# A nanobody against a Myxococcota glyoxalase-family protein

The nanobody covers a stretch of β-strands and neighboring loops on its target, a glyoxalase/fosfomycin resistance/dioxygenase domain-containing protein from Myxococcota. This surface includes a valine-rich strand, an aromatic loop, several charged side chains and the C-terminal tail.

Target sequence: MKVTRIVPLHVVDRIEPVLPFWCEAMGFSVVVEVPHDDAKGFVLLARDGEEIMLQTAASVRADLGDLEPFPTSLLYVNVASLDEVLAALPPGTKPVVGPRKTFYGADEVFVRDPAGTLVGFAQHTE

Starting nanobody: EVQLVESGGGVVQPGGSLRLSCVASRIGYRLYLTAWYRQTPGNQRDWLATIFGDISENYADSVKGRFTVSRDNAKNTVYLQMNSLRPEDTALYYCRDRLRNYWGQGTLVTVSS

Predicted complex (target, then binder):
């Protein structure tokens, strides 16, 4: 199993009020944004080759559903092979979301680790 | 392994224009989330622009209004149109597939009189 990138995602009520901290004070750039309900629903922040995602609770709910407990953060883990992740999952691990294919061709599965942390594993197919 | 291939670099006068292209080496490989970067000697790669399908385009402040990223789905090609070029735009320009984290080898742009 090869992990190629890990990106933390913070769930927020609104993105716009948080951006001055990350962009003006910490020098990150918004390199991707996706709208949701006439506001920013998701942003990818980048600096020095490092990345952070912010996503609104409303956008997360539309994408992943009403999770219980609802996450305040998650880890997005890019892997070379999602099948290897699925094969390695401990017995009794039930995916919270997926496996699924996104509209841009990524194969994803979301699980909780034993501490309750939400982890999304993603393979971006050729 | 897939290689991204940039083209369209060259020497241009200040105020001139160039259009860079980015294609993938493998047939059937689709570019969804593509970004452009540039690098000068001794510095890190600077992000310039990103195109995410037909959803969004984002630009660094240093190039906003002068550079435009676009895509042609039929040709599976991403472009960077660079207008009003300045000597400080001289750099090696790279494209990157941000979904799969592949980089091209770069195309050189030189802006000088």

Residues are numbered sequentially along each chain, not by an antibody scheme. All structures and binding changes come from a model's assessment of each variant's interface, not from measurement. Each trial modifies the baseline, the best design so far, and is compared with it.

## The valine-rich strand and aromatic loop

Trial 1. What do the binder substitutions p.Tyr29Trp, p.Phe52Leu and p.Arg96Leu do together?

Result: Predicted binding is weaker. In CDR2, Phe52 rests against target Val32, Val34, Phe103 and Tyr104, whereas the smaller leucine only grazes the valines. In CDR1, Trp29 loses tyrosine's contact with target Glu126. These losses probably outweigh any relief from removing CDR3's Arg96, a positive charge near target Arg5.

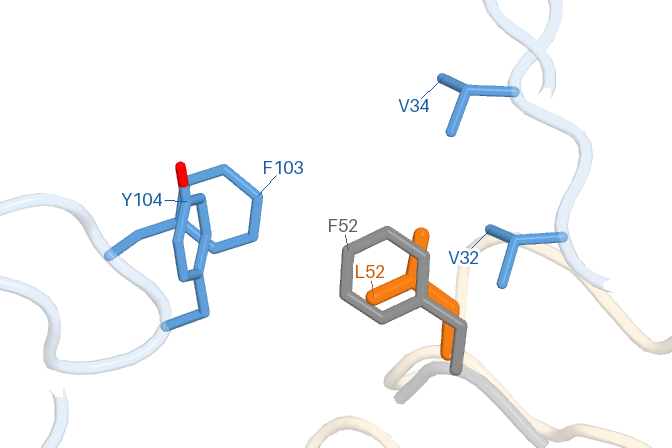
The p.Phe52Leu site, with the old side chain gray, the new one orange, and target Val32, Val34, Phe103 and Tyr104 blue. Dashes in these pictures mark polar contacts in a single prediction; the discussion ignores those that don't recur across predictions.

Trial 2. How does p.Asn58Lys in CDR2 fare?

Result: The variant is predicted to bind worse. Asn58 lies along target Val31, Val32 and Glu33 and hydrogen-bonds to the Glu33 backbone. Lysine shifts toward target Val30 and trades that bond for a salt bridge to Glu33, while binder Trp47 and Phe52 lose target Ser29 and Val32, respectively. Here the charge pair apparently fails to compensate.

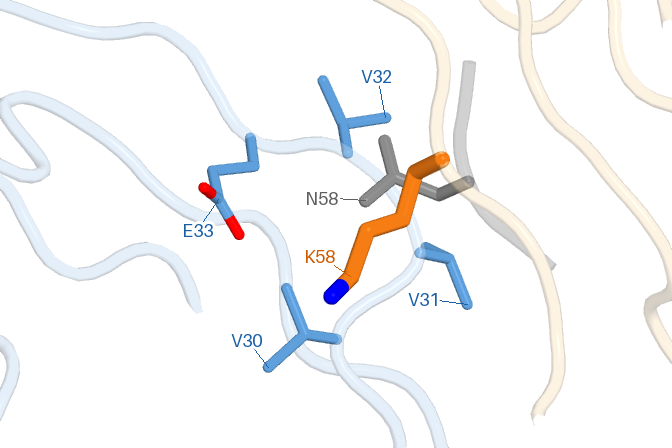
The p.Asn58Lys site beside target Val30 through Glu33.

Trial 3. What follows from p.Tyr32Trp, p.Phe52Asn and p.Arg100Gln, one in each CDR?

Result: Predicted binding is far weaker. In the baseline, Tyr32 and Phe52 meet the target's aromatic loop, and Arg100 holds the tail at target His124 and Thr125. The variant cannot be placed reliably, so its contacts are unknown. Putting polar asparagine against a hydrophobic patch is one plausible cause.

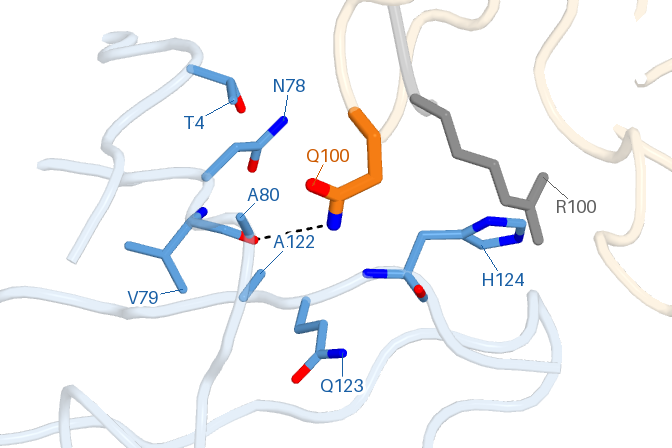
The p.Arg100Gln site with target residues including Asn78, Gln123 and His124.

Trial 4. What happens with p.Ser56Lys in CDR2 and p.Asn101Trp in CDR3?

Result: This design is predicted to bind much worse. Binder Ser56 originally hydrogen-bonds to the backbone of target Glu33, and Asn101 only brushes target Arg5. Both replacements are larger and may not fit, but no dependable complex emerges to separate their effects.

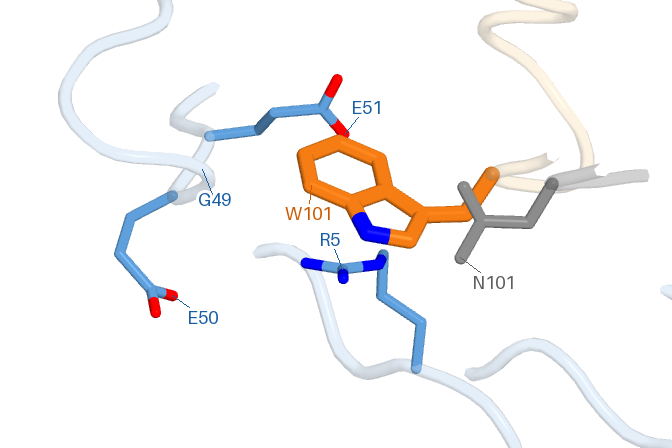
The p.Asn101Trp site near target Arg5, Gly49, Glu50 and Glu51.

Trial 5. What is the effect of p.Tyr32Phe in CDR1?

Result: Predicted binding is stronger, and Phe32 enters the baseline. The ring keeps its contact with target Tyr104 and adds Phe103, while binder Arg26 gains contact with target Glu126. Removing the hydroxyl may let the ring settle more closely against the aromatic loop.

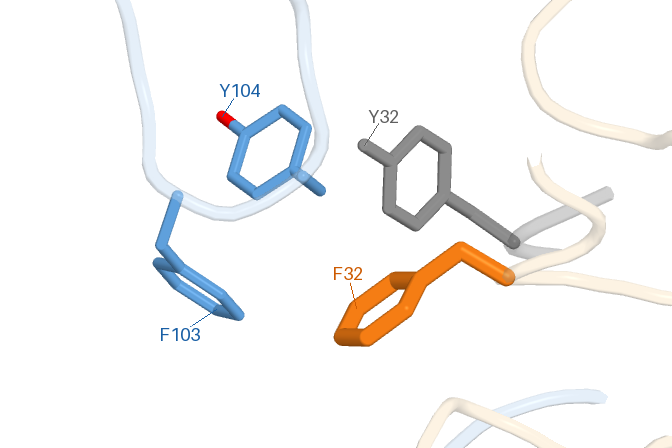
The p.Tyr32Phe site beside target Phe103 and Tyr104.

Trial 6. How does CDR2 respond to p.Ile55Asp with p.Ser56Lys?

Result: The variant is predicted to bind far worse. Baseline Ile55 covers target Val34 and Phe103, and Ser56 bonds to the target's Glu33 backbone. The new binding geometry is uncertain. Burying aspartate against nonpolar groups is probably costly, though Lys56, shared with trial 4, is also suspect.

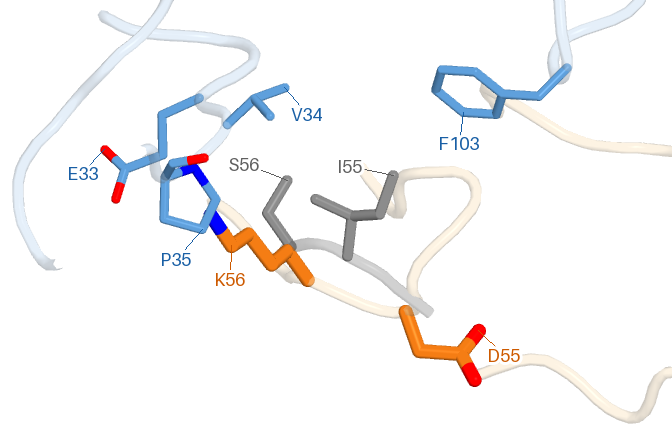
Substitutions p.Ile55Asp and p.Ser56Lys, overlaid on the earlier pose, with target Glu33, Val34, Pro35 and Phe103.

## CDR3 and the charged surface

Trial 7. What comes of pairing p.Arg98Lys with p.Arg100Tyr?

Result: Predicted binding is much weaker. Lys98 preserves the salt bridge to target Glu51. Arg100 spans target His124 through Glu126 and bonds to the Thr125 backbone, but tyrosine engages only His124, through packing and a backbone hydrogen bond. Binder Leu99 also loses target Tyr104. The reduced hold on the tail is a likely contributor.

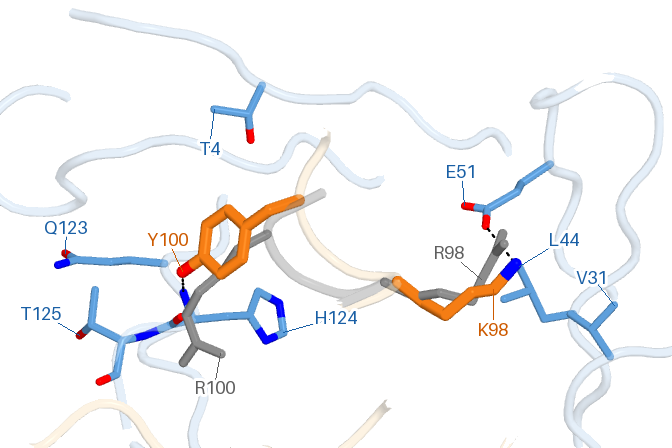
Substitutions p.Arg98Lys and p.Arg100Tyr, with the old binder overlaid on the new pose, near target Glu51, His124 and Thr125.

Trial 8. What comes of pairing p.Arg98Leu with p.Asn101Asp?

Result: The design is predicted to bind better, and both substitutions are carried forward. Position 98 gives up its salt bridge to target Glu51 and gains a hydrogen bond from its backbone to target Arg5. Neither residue at 101 makes a lasting contact, and binder Arg26 loses target Glu126. A less positive CDR3 may sit more easily beside Arg5, but neither substitution is tested alone.

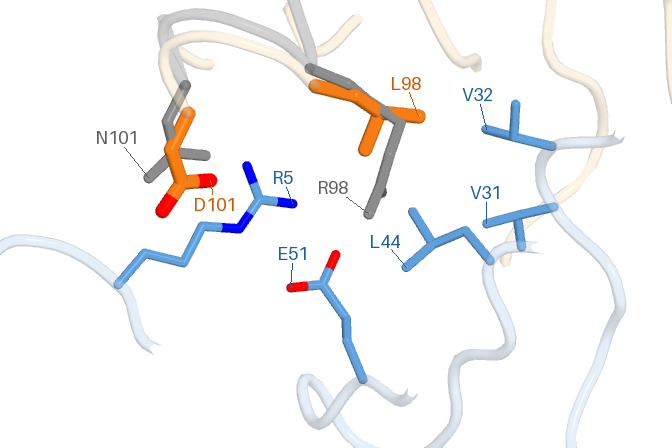
Substitutions p.Arg98Leu and p.Asn101Asp near target Arg5, Leu44 and Glu51.

## Along the strand and out to the tail

Trial 9. How do p.Leu33Ile in CDR1 and p.Ile55Val in CDR2 affect the design?

Result: It is predicted to bind worse. Ile33 hardly reaches target Val32, which leucine sits against, and Val55 keeps target Val34 but loses Phe103. Binder Arg96 gains a salt bridge to target Glu51, and Leu99 a backbone bond to target Arg5, yet the thinner hydrophobic packing seems to matter more.

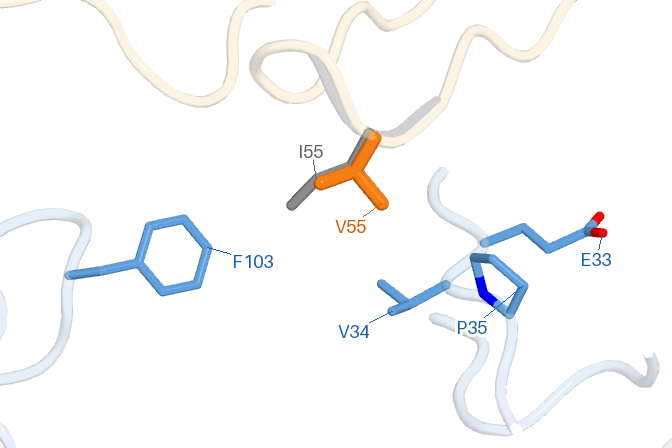
The p.Ile55Val site with target Glu33, Val34, Pro35 and Phe103.

Trial 10. What does p.Asn58Lys do on the current baseline?

Result: Predicted binding is again weaker. Lysine touches target Val30 and Glu33, now without a salt bridge, and loses asparagine's hydrogen bonds to the Glu33 backbone and side chain. Binder Trp47 and Thr50 also lose packing. The CDR3 gains of trial 9 recur, but apparently do not offset the looser fit along the strand.

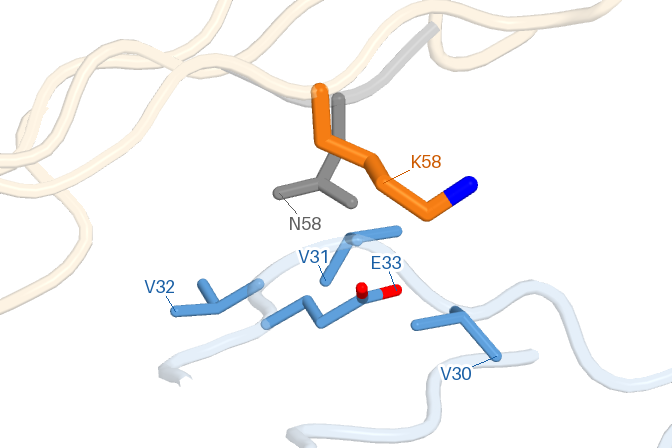
The p.Asn58Lys site along target Val30, Val31, Val32 and Glu33.

Trial 11. What happens when p.Phe32Trp, p.Thr50Tyr and p.Leu99Tyr are combined?

Result: Predicted binding is far weaker. In the baseline, Phe32 meets the aromatic loop, Thr50 in CDR2 bonds to the backbone of target Val31, and Leu99 touches target Tyr104 and His124. All three side chains grow, suggesting crowding, although there is no trustworthy structure to confirm it.

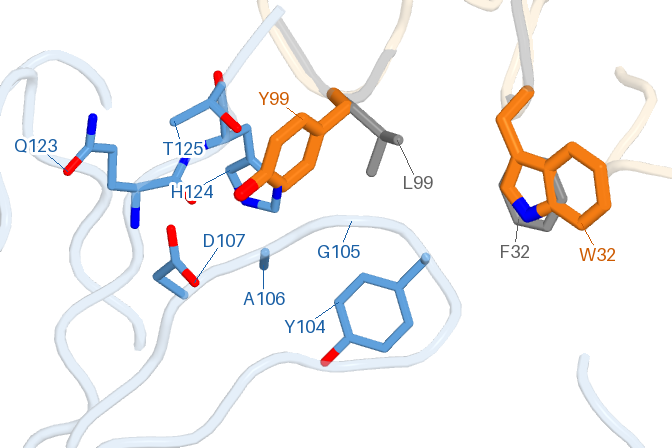
Substitutions p.Leu99Tyr and p.Phe32Trp, overlaid on the earlier pose, near target Tyr104, Gly105 and His124.

Trial 12. How do p.Thr50Ser, p.Leu99Ile and p.Arg100Leu fare?

Result: The variant is predicted to bind much worse. Ser50 keeps the hydrogen bond to target Val31 but not the packing. Ile99 loses target Tyr104, and Leu100 retains only Glu126 of the target's tail. New links from the Ile99 backbone to target Arg5 and from Arg26 to target Glu126 appear insufficient to compensate.

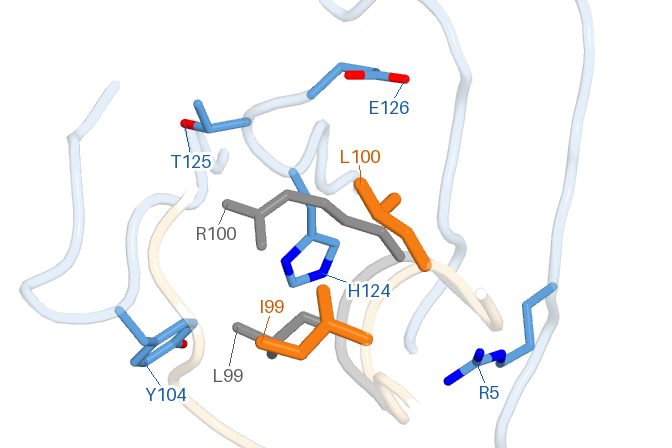
Substitutions p.Leu99Ile and p.Arg100Leu with target Arg5, Tyr104 and His124 through Glu126.

Trial 13. What is the effect of p.Gly28Glu in CDR1 with p.Asn58His?

Result: Predicted binding is much weaker. Gly28 skims target Glu126, whereas glutamate finds no stable partner and may be repelled. His58 still bonds to target Glu33, but its bond to the target backbone moves to Val30. Binder Trp47 and Phe52 lose the same contacts as in trial 2, while Arg96 pairs with target Glu51. These contacts do not fully explain so large a drop.

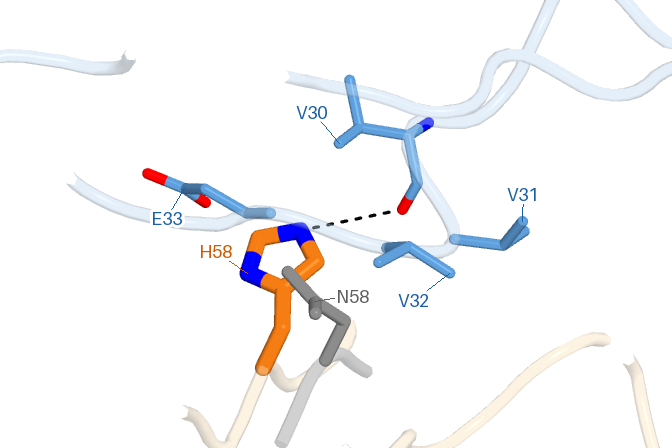
The p.Asn58His site beside target Val30 through Glu33.

Trial 14. What follows from p.Phe32Tyr with p.Thr50Trp?

Result: This design is predicted to bind far worse. Tyr32 reverses the favorable substitution at the aromatic loop, and tryptophan replaces a small residue lying directly against target Val31. No reliable arrangement is found, as in trial 11, which suggests that position 50 has little room for a ring.

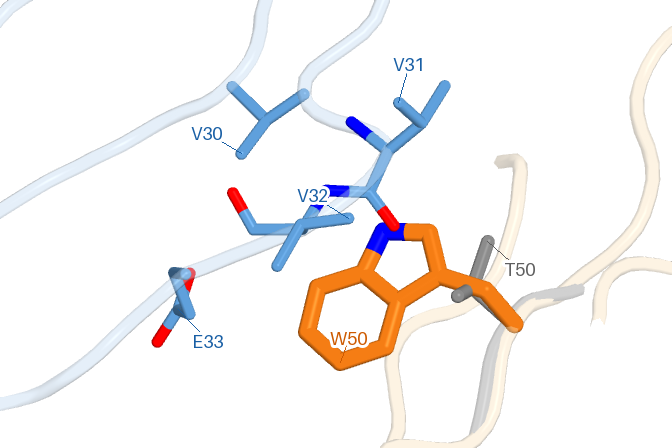
Substitution p.Thr50Trp, overlaid on the earlier pose, with target Val30 through Glu33.

## The surface around target Leu44 and Glu51

Trial 15. What do p.Leu33Phe, p.Leu98Arg and p.Arg100Gly do together?

Result: Predicted binding is weaker. Phe33 keeps target Val32 and adds Leu44, and binder Asp101 forms a salt bridge with target Arg5. Arg98 regains target Glu51 but loses the backbone bond to Arg5 and brings a like charge near it. Gly100 all but releases the tail. That loss and the repulsion plausibly outweigh the gains.

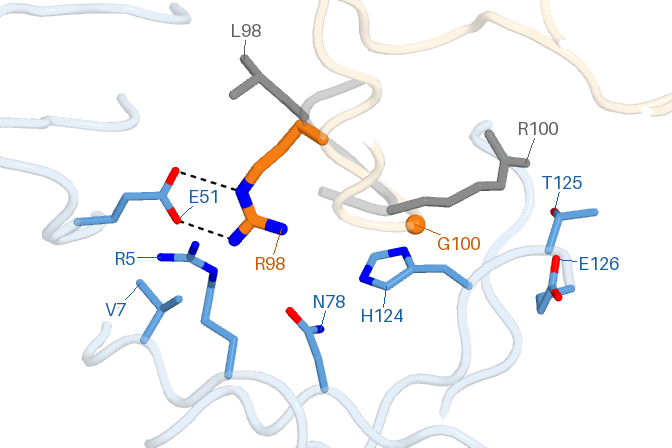
Substitutions p.Leu98Arg and p.Arg100Gly near target Arg5, Glu51 and His124 through Glu126.

Trial 16. What do p.Leu33Phe, p.Asn58Lys and p.Leu98Trp do together?

Result: Predicted binding is stronger, and all three join the baseline. Trp98 keeps the backbone bond to target Arg5, spreads over Val31, Leu44, Ala46 and Glu51, and hydrogen-bonds to Glu51. Phe33 again adds target Leu44, Lys58 exchanges asparagine's hydrogen bonds for a salt bridge to target Glu33, and binder Arg100 engages the tail more fully. Since Lys58 alone is unfavorable twice, the new aromatic packing is the likelier source of the gain, though no substitution is isolated here.

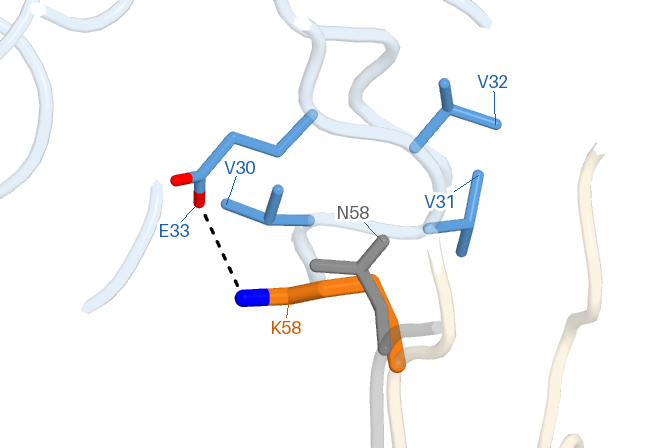
The p.Asn58Lys site with target Val30 through Glu33.

## The whole interface

The trial 16 design is the best overall and is predicted to bind far better than the start. It carries p.Tyr32Phe, p.Leu33Phe, p.Asn58Lys, p.Arg98Trp and p.Asn101Asp, and its interface is modelled with confidence.

Final nanobody: EVQLVESGGGVVQPGGSLRLSCVASRIGYRLFFTAWYRQTPGNQRDWLATIFGDISEKYADSVKGRFTVSRDNAKNTVYLQMNSLRPEDTALYYCRDWLRDYWGQGTLVTVSS

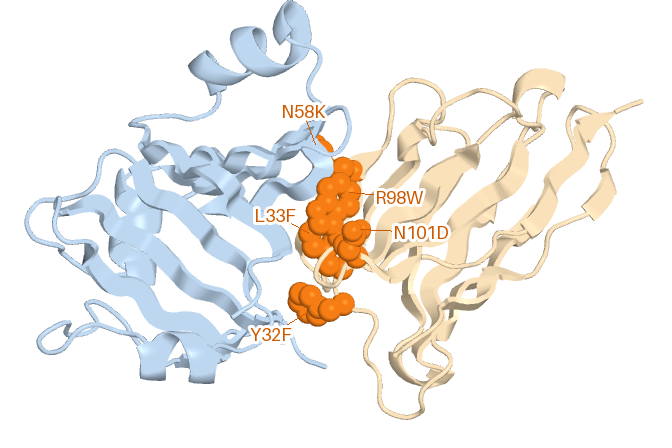
The final complex, with the target pale blue, the binder pale orange and side chains that differ from the start as orange spheres.

The predictions favor a hydrophobic center bordered by hydrogen bonds to the target backbone. Binder Phe32, Phe52 and Ile55 cover the aromatic loop and adjacent valines, while Phe33 and Trp98 fill the surface around target Leu44. Along the strand, the favored binder keeps framework Trp47 and small hydroxyl-bearing Thr50 and Ser56. At the tail it keeps Leu99 and the long, hydrogen-bonding Arg100. Position 58 prefers asparagine when tested alone, with lysine accepted only alongside Phe33 and Trp98.

The predictions disfavor designs with rings at binder position 50, lysine at 56, smaller or polar residues at 52 and 55, tryptophan at 32, or any tested replacement of Arg100. These cautions come from combined substitutions, so each position's share remains an inference.